# Fitting a minibinder to the zinc uptake regulation protein

How does a small protein grip a surface that offers so little grease? Our site on the zinc uptake regulation protein is mostly helical, with a little loop and strand, and it scatters a few nonpolar side chains among arginines, glutamines and hydroxyl groups. Any polar group that a binder covers gives up its water and needs a new partner.

The target: MQRMTRQRAAVSEVLADTEDFRSAQQLHDMLREAGHSVGLATVYRTMQTLAENGDVDVLRNAEGESLFRRCRKQVHHHHLVCRVCGRTVELDAGIVEQWAAEVGQSHGFVDVEHTAELFGTCAECTAAGAVGTRDA

The starting minibinder: SPEEKRRLAERMIEFFMRKAEKNGFKDFYNFLLKKKKNLTPEAALKFLEMLGEEDYEEFEADLAAQ

Folding the sequences together gives this model.
Amino acid sequence: MQRMTRQRAAVSEVLADTEDFRSAQQLHDMLREAGHSVGLATVYRTMQTLAENGDVDVLRNAEGESLFRRCRKQVHHHHLVCRVCGRTVELDAGIVEQWAAEVGQSHGFVDVEHTAELFGTCAECTAAGAVGTRDA
Amino acid sequence: SPEEKRRLAERMIEFFMRKAEKNGFKDFYNFLLKKKKNLTPEAALKFLEMLGEEDYEEFEADLAAQ
Repeated sequence: MQRMTRQRAAVSEVLADTEDFRSAQQLHDMLREAGHSVGLATVYRTMQTLAENGDVDVLRNAEGESLFRRCRKQVHHHHLVCRVCGRTVELDAGIVEQWAAEVGQSHGFVDVEHTAELFGTCAECTAAGAVGTRDA
Repeated sequence: SPEEKRRLAERMIEFFMRKAEKNGFKDFYNFLLKKKKNLTPEAALKFLEMLGEEDYEEFEADLAAQ
């Protein structure tokens, strides 16, 4: 379908414009601001397809919502993510990795895996009066 | 009318929820479920504005197949 190819190209364009993780709704807003008329249902479907193909990086926020970003080459890293705007800081969390390894070893586990994502409100959003709301 | 738009939005939400559940689109399903629970006329209008031509075409095609 030519429409689906055009829509994927539009999504890829807006993903390339930021290094931050974005929800499907945020991506939809960005598409509309860039002059694309892609509908919300299509954005959700497109993002799931891209994630399943490994074409985007995926995180889950505290509410279980998927956040998406253009793929990066890093395999293991931790993120500090603004829950309001999605601004993302890459963390060198070696102490967390060491702690996880030590806990696993002390209990006789091998091949321990972990995930660690931090969520907060960035300075820009705080200055604008935005806070991570209770999702009312 | 605002009530007619609310009823349309409700029907479209239910349609997309069925599709999202069938296809395993968990994020979209949860978004739709939240919208259904709080579907005021204002919320319905905002939801309809988020949809694109292709989304409406998909809904209309399903309706015609019934």

Every structure and binding outcome here is a prediction, with no laboratory measurement behind it. Each round mutates the template, the best design so far, and is judged against it. Mutations are always in the binder.

## Round 1

Q: Binder Phe16, in helix 1, rests on target Ala41. Asp27, in helix 2, touches target Tyr44, hydrogen-bonds to Ser66 and forms a salt bridge with Arg60. Do p.Phe16Gln and p.Asp27Ala gain or lose predicted affinity?

A: They lose a great deal, and no reliable complex emerges. Alanine cannot supply aspartate's polar bonds, a plausible cause, though either mutation could be responsible.

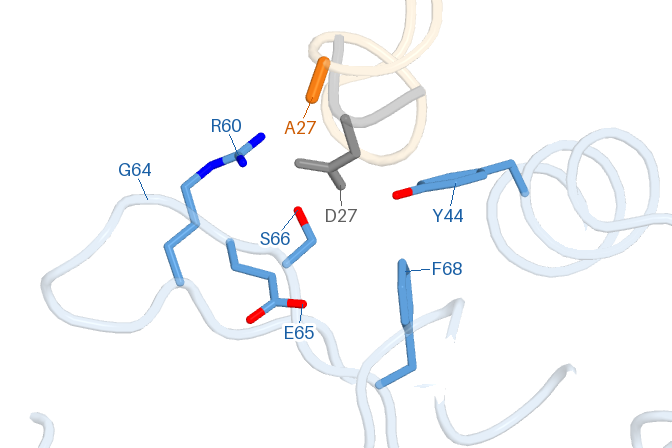
Here p.Asp27Ala is shown near target Tyr44, Arg60 and Ser66, with the old side chain gray, the new one orange and target residues blue. In every panel, a dashed line is a polar contact in that particular model; only those that persist from model to model count as bonds in the text.

## Round 2

Q: Loop residue Gly52 grazes target Ser37, Gly39 and Leu40. Glu54, in helix 4, lies against target Arg3 and Thr42 and hydrogen-bonds to Gln7, Thr42 and the Gly39 backbone. Your call on p.Gly52Val with p.Glu54Leu: keep, cut or indifferent?

A: Cut; predicted binding is far worse, with no dependable placement. Leucine's side chain cannot accept those hydrogen bonds, and valine may crowd the loop.

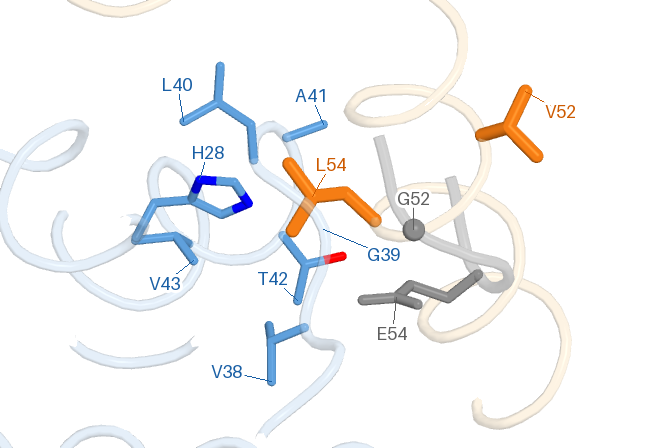
The p.Glu54Leu and p.Gly52Val variant is overlaid on the template's pose, beside target Gly39, Leu40 and Thr42.

## Round 3

Q: Glu10, in helix 1, has no lasting target contact. Met50, in helix 3, touches target His28 and Leu40 and bonds to both through its backbone. Suppose we make p.Glu10Leu and p.Met50Gln. Is this a poorer binder?

A: No, a better one by prediction, and it becomes the template. Gln50 keeps those contacts and adds a backbone hydrogen bond to target Arg32, while Leu10 makes no steady contact. Glutamine may suit this polar edge, or leucine may stabilize its helix; we cannot divide the credit.

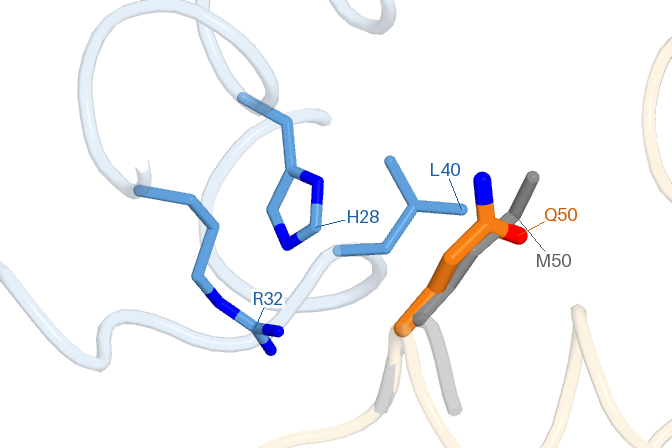
This view shows p.Met50Gln with target His28, Arg32 and Leu40.

## Round 4

Q: Lys19, in helix 1, has no persistent contact with the target. Can you tell me whether p.Lys19Val gains or loses affinity?

A: It is predicted to lose heavily. Val19 just brushes target Arg45, and binder Asp55 loses its hydrogen bond to the target's Ala41 backbone. These small changes hardly explain the drop; perhaps valine, a poor helix former, disturbs the fold.

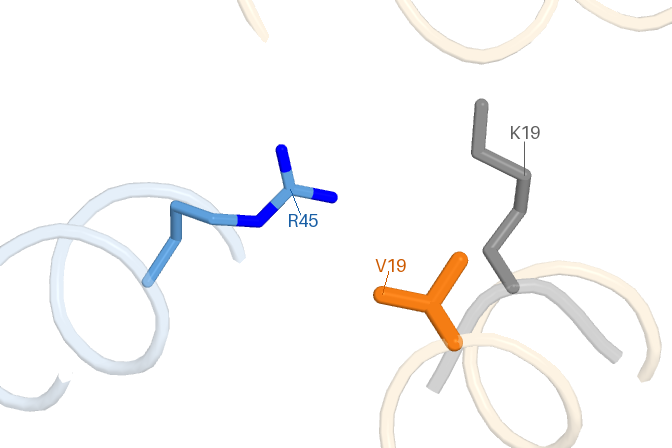
The mutation p.Lys19Val appears beside target Arg45.

## Round 5

Q: The backbone of loop residue Gly24 hydrogen-bonds to target Gln48. Leu51, in another loop, lightly touches target Arg32 and Gly39 through Ala41. Keep, cut or indifferent for p.Gly24His with p.Leu51Phe?

A: Cut; computed binding falls sharply and the binder's position becomes uncertain. One loop may need glycine's flexibility, or the other may lack room for a ring.

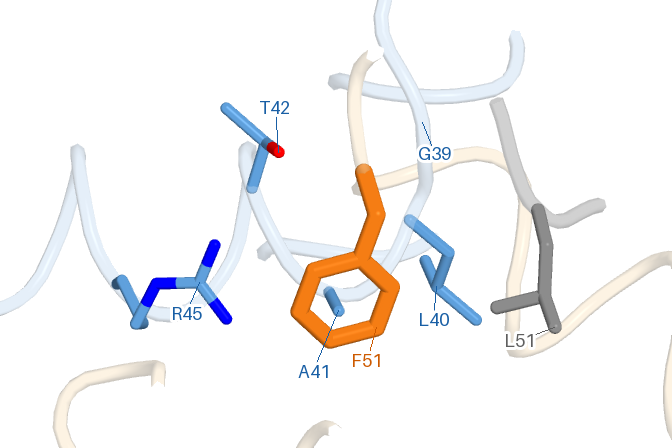
Overlaid on the template's pose, p.Leu51Phe is drawn with target Gly39, Leu40 and Ala41.

## Round 6

Q: Loop residue Phe25 leans on target Arg45 and Gln48, and Glu57, in helix 4, forms a salt bridge with target Arg3. With p.Phe25Val and p.Glu57Gln, would binding weaken?

A: Yes, greatly, in the prediction, which yields no trustworthy complex. Valine probably gives up the ring's contact without offering polar bonds in exchange, and neutral glutamine cannot form a salt bridge. Either could matter.

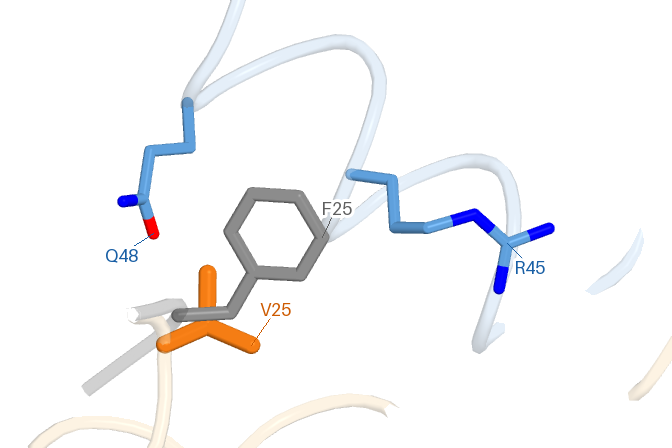
The mutation p.Phe25Val is superposed on the template's pose near target Arg45 and Gln48.

## Round 7

Q: In the current template, Asp27 touches target Tyr44 and Ser66 and hydrogen-bonds to Ser66's side chain and backbone. Does p.Asp27Leu gain or lose affinity?

A: Predicted affinity drops steeply. Leu27 instead meets target Gln48, Val58 and Phe68, and distant contacts fail, including binder Gln50's bond to target Arg32. The binder seems to shift once the Ser66 bonds are gone, so a polar group here probably holds it in register.

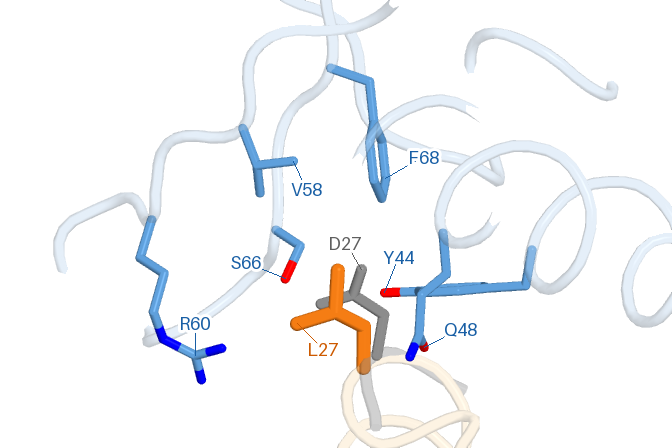
With the old binder laid onto the new pose, p.Asp27Leu is shown among target Tyr44, Gln48, Val58, Ser66 and Phe68.

## Round 8

Q: Leu51 skims target Arg32 and Gly39 through Ala41, while Glu57 pairs with target Arg3. What is your call on p.Leu51His with p.Glu57Arg?

A: Cut; modelled binding is much worse, without a credible docking position. Arg57 would face a like charge, and position 51 again receives a ring. Both are suspects.

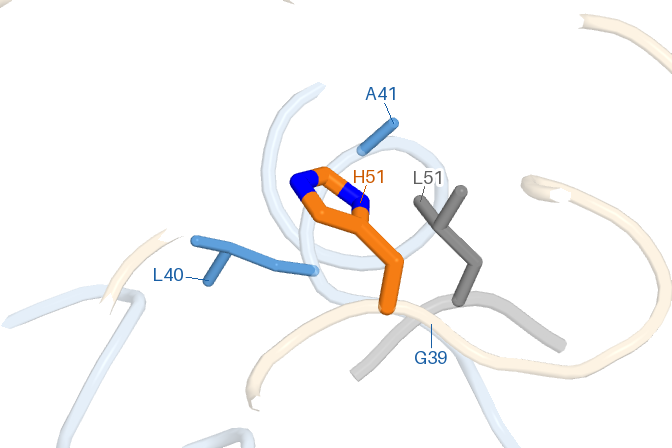
This close-up places p.Leu51His by target Gly39, Leu40 and Ala41.

## Round 9

Q: Phe31, in helix 2, covers target Leu40 and Tyr44. Glu58, in helix 4, forms a salt bridge with target Arg45. Suppose we introduce p.Phe31Leu and p.Glu58Asp. Is the binder poorer?

A: Yes, far poorer by prediction. Leu31 reaches only Tyr44, and Asp58 holds no contact. Binder Asp27 regains its salt bridge to target Arg60, but Gly24 and Glu54 lose target contacts. Both replacements are smaller, and the thinner cover on this nonpolar patch may be costly.

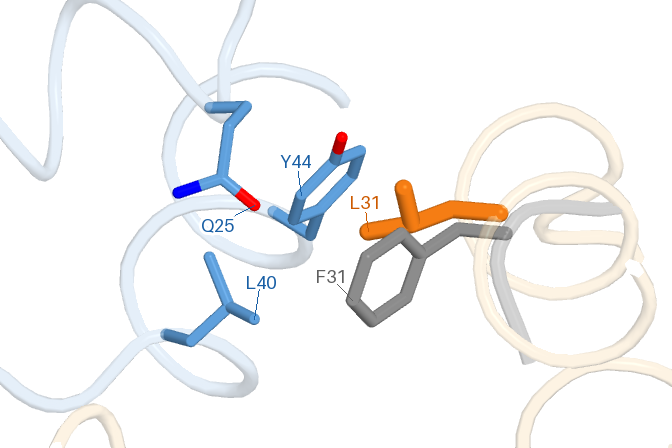
Here p.Phe31Leu is drawn with target Gln25, Leu40 and Tyr44.

## Round 10

Q: Phe15, in helix 1, makes no steady target contact, and Leu51 only grazes the stretch around target Leu40. Do p.Phe15His and p.Leu51Met gain or lose affinity?

A: They gain predicted affinity, and both enter the template. Met51 settles against target Leu40 and Ala41, His15 has no lasting contact, and binder Phe16 leaves target Ala41. Flexible methionine may fit where rings do not, although position 51 never changes alone.

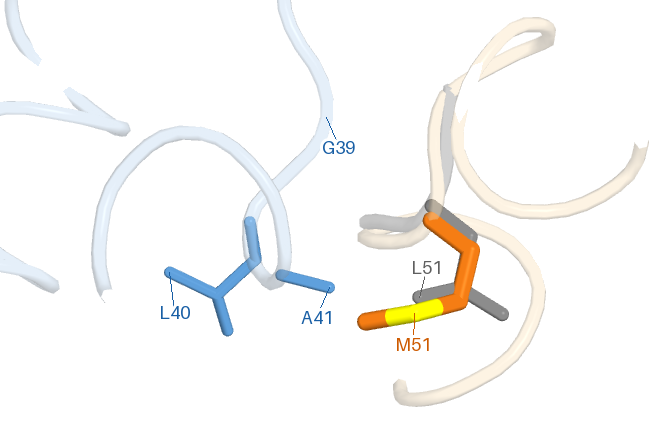
The mutation p.Leu51Met is shown against target Gly39, Leu40 and Ala41.

## Round 11

Q: Phe25 still lies across target Arg45 and Gln48. Keep, cut or indifferent for p.Phe25Asn?

A: Keep; predicted binding improves, giving a new template. Asn25 touches target Gln48 and hydrogen-bonds to it and to the Tyr44 backbone. Binder Asn23 gains a backbone bond to Gln48, while Met51 slips off target Ala41. The amide apparently satisfies polar groups, which neither phenylalanine nor valine can do with its side chain.

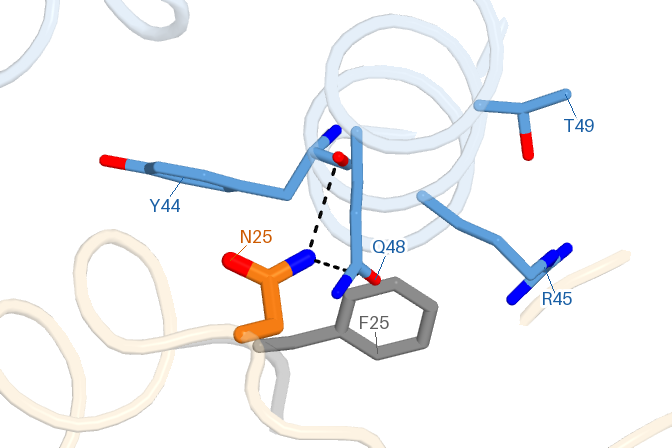
This view shows p.Phe25Asn among target Tyr44, Arg45, Gln48 and Thr49.

## Round 12

Q: Asn23, in helix 1, bonds through its backbone to target Gln48. Glu54 touches target Arg3 and Thr42 and bonds to Gln7, Gly39 and Thr42. Would p.Asn23Leu with p.Glu54Asp make a poorer binder?

A: No, it is predicted to be about as good, and the template stays. Leu23 keeps the backbone bond. Asp54 loses the packing but keeps the hydrogen bonds, which may be what counts most.

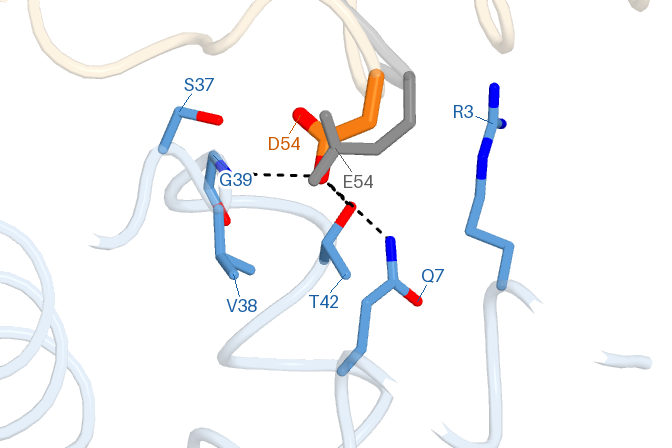
Here p.Glu54Asp appears with target Arg3, Gln7, Gly39 and Thr42.

## Round 13

Q: Gly24 bonds through its backbone to target Gln48, and Gly52 lies lightly against the target loop around Gly39. Is affinity gained or lost with p.Gly24Arg and p.Gly52Ser?

A: Much is lost, by computation. Arg24 keeps the bond, Ser52 brushes target Arg32 and Ser37 through Gly39, and binder Phe16 returns to target Ala41. However, binder Glu54 and Asp55 each lose a hydrogen bond to target Thr42. Replacing the loop glycines may displace helix 4.

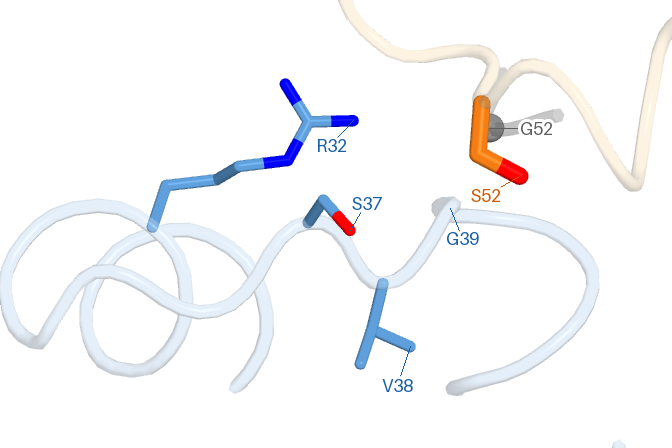
The mutation p.Gly52Ser is drawn beside target Arg32, Ser37, Val38 and Gly39.

## Round 14

Q: Gly24 has its backbone bond to target Gln48, and Phe28, in helix 2, sits on target Ala41 and Tyr44. Your call on p.Gly24Ser with p.Phe28Tyr?

A: Cut; predicted binding worsens. Both new residues keep the old contacts, and binder Glu54 loses touch with target Arg3. The contacts explain little; a strained loop or a poorly accommodated hydroxyl is possible.

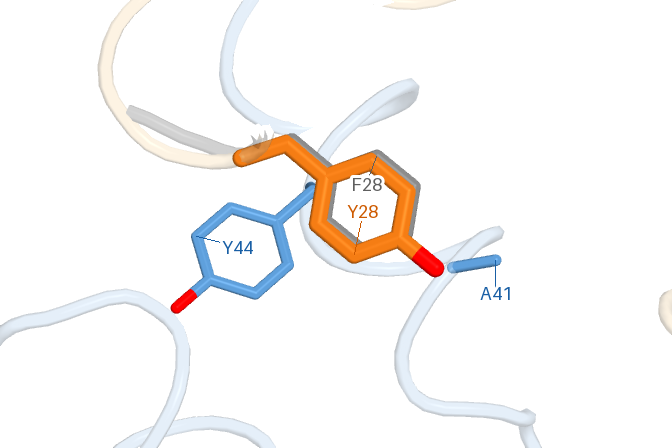
This close-up shows p.Phe28Tyr with target Ala41 and Tyr44.

## Round 15

Q: Asn23 bonds through its backbone to target Gln48, while Asp27 touches target Tyr44 and bonds to Ser66. Suppose we make p.Asn23His and p.Asp27Gln. Does binding suffer?

A: Yes, the model gives a poorer binder. His23 keeps its bond, and Gln27 keeps aspartate's contacts while also reaching target Glu65 and the Gly64 backbone. Extra contacts evidently guarantee nothing. Losing a negative charge near target Arg60 may hurt, but His23 could contribute too.

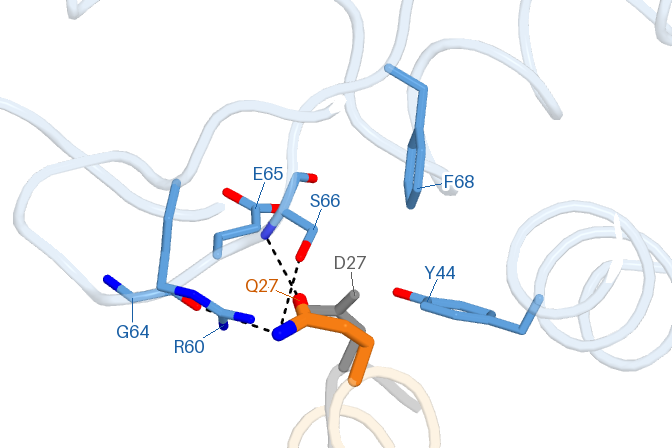
Here p.Asp27Gln is seen with target Tyr44, Arg60, Gly64, Glu65 and Ser66.

## Round 16

Q: Phe28 contacts target Ala41 and Tyr44, and Glu54 bonds to target Gln7, Gly39 and Thr42. Do p.Phe28Met and p.Glu54Pro gain or lose affinity?

A: The predicted loss is large. Met28 retains both contacts and binder Phe16 meets target Ala41 again, but Pro54 merely touches target Arg3. Its missing hydrogen bonds are the likelier cause, though the ring at 28 is also gone.

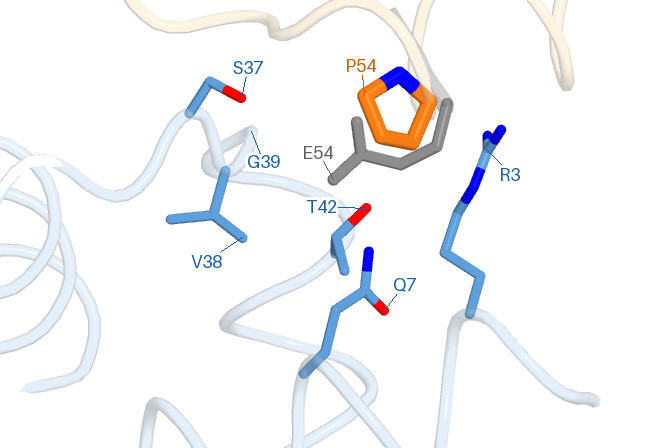
The mutation p.Glu54Pro is shown near target Arg3, Gln7, Gly39 and Thr42.

## Round 17

Q: Asn25 touches target Gln48 and hydrogen-bonds to both it and the Tyr44 backbone. Keep, cut or indifferent for p.Asn25Ser?

A: Cut; binding is predicted to weaken. Ser25 retains only the hydrogen bond to Gln48. Polarity alone seems insufficient: asparagine has the reach to bridge two partners.

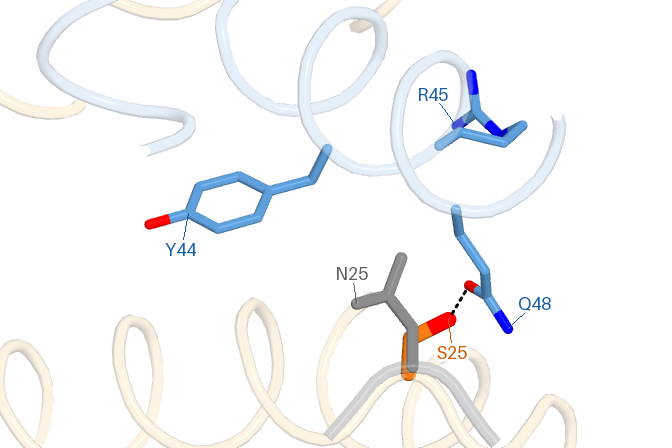
This view places p.Asn25Ser beside target Tyr44, Arg45 and Gln48.

## Round 18

Q: Glu58 forms a salt bridge with target Arg45. Suppose p.Glu58Lys is present. Is the binder poorer?

A: No, computed binding is about the same, and the template stands. Lys58 lies against Arg45 without a salt bridge. That charge pair is probably worth little, which points toward p.Phe31Leu in round 9 without proving the case.

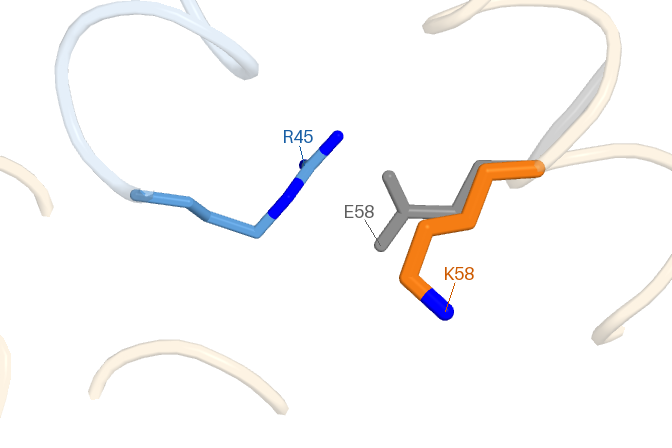
Here p.Glu58Lys is drawn with target Arg45.

## Round 19

Q: Glu54 rests on target Arg3 and Thr42 and bonds to Gln7, Gly39 and Thr42. Does p.Glu54Asp alone gain or lose affinity?

A: Neither, by prediction, so Glu54 stays. Asp54 loses the packing and the Gln7 bond but holds Thr42 and the Gly39 backbone, while binder Phe16 touches target Ala41. A carboxylate reaching Gly39 and Thr42 appears sufficient.

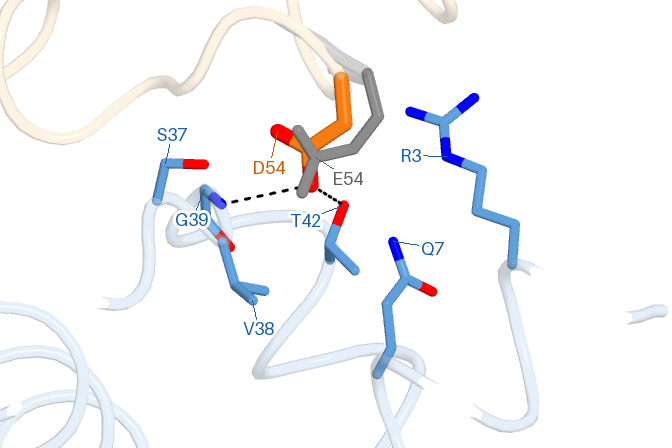
The mutation p.Glu54Asp is shown among target Arg3, Gln7, Gly39 and Thr42.

## The resulting design

The best design is the round 11 template, carrying p.Glu10Leu, p.Phe15His, p.Phe25Asn, p.Met50Gln and p.Leu51Met. It is predicted to bind far better than the start, with a confidently modelled interface.

Its sequence: SPEEKRRLALRMIEHFMRKAEKNGNKDFYNFLLKKKKNLTPEAALKFLEQMGEEDYEEFEADLAAQ

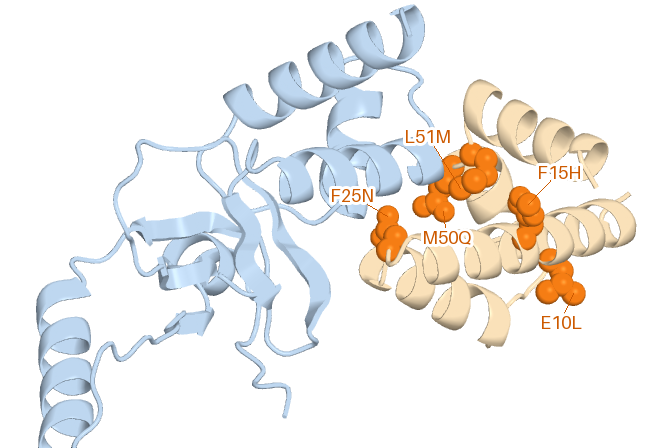
The whole final complex shows the target in pale blue and the binder in pale orange, with side chains that differ from the start as orange spheres.

## What this target wants

The predictions favor a small nonpolar core surrounded by well-placed hydrogen bonds. Binder Phe28 and Phe31 cover target Leu40, Ala41 and Tyr44, with Gln50 and flexible Met51 also meeting Leu40. On one side, Asn25 bridges target Gln48 and the Tyr44 backbone, and Asp27 holds Ser66. On the other, glutamate or aspartate at 54 engages target Gly39 and Thr42, beside Asp55, which bonds to the backbone from Leu40 to Thr42 but is never varied.

The predictions disfavor leucine at 27, serine at 25 and valine at 19. Evidence from paired mutations also argues, less firmly, against nonpolar residues at 54, rings at 51, replacing Gly24, Gly52 or either core phenylalanine, and removing Glu57's charge opposite target Arg3. The salt bridge from binder Glu58 to target Arg45 appears dispensable.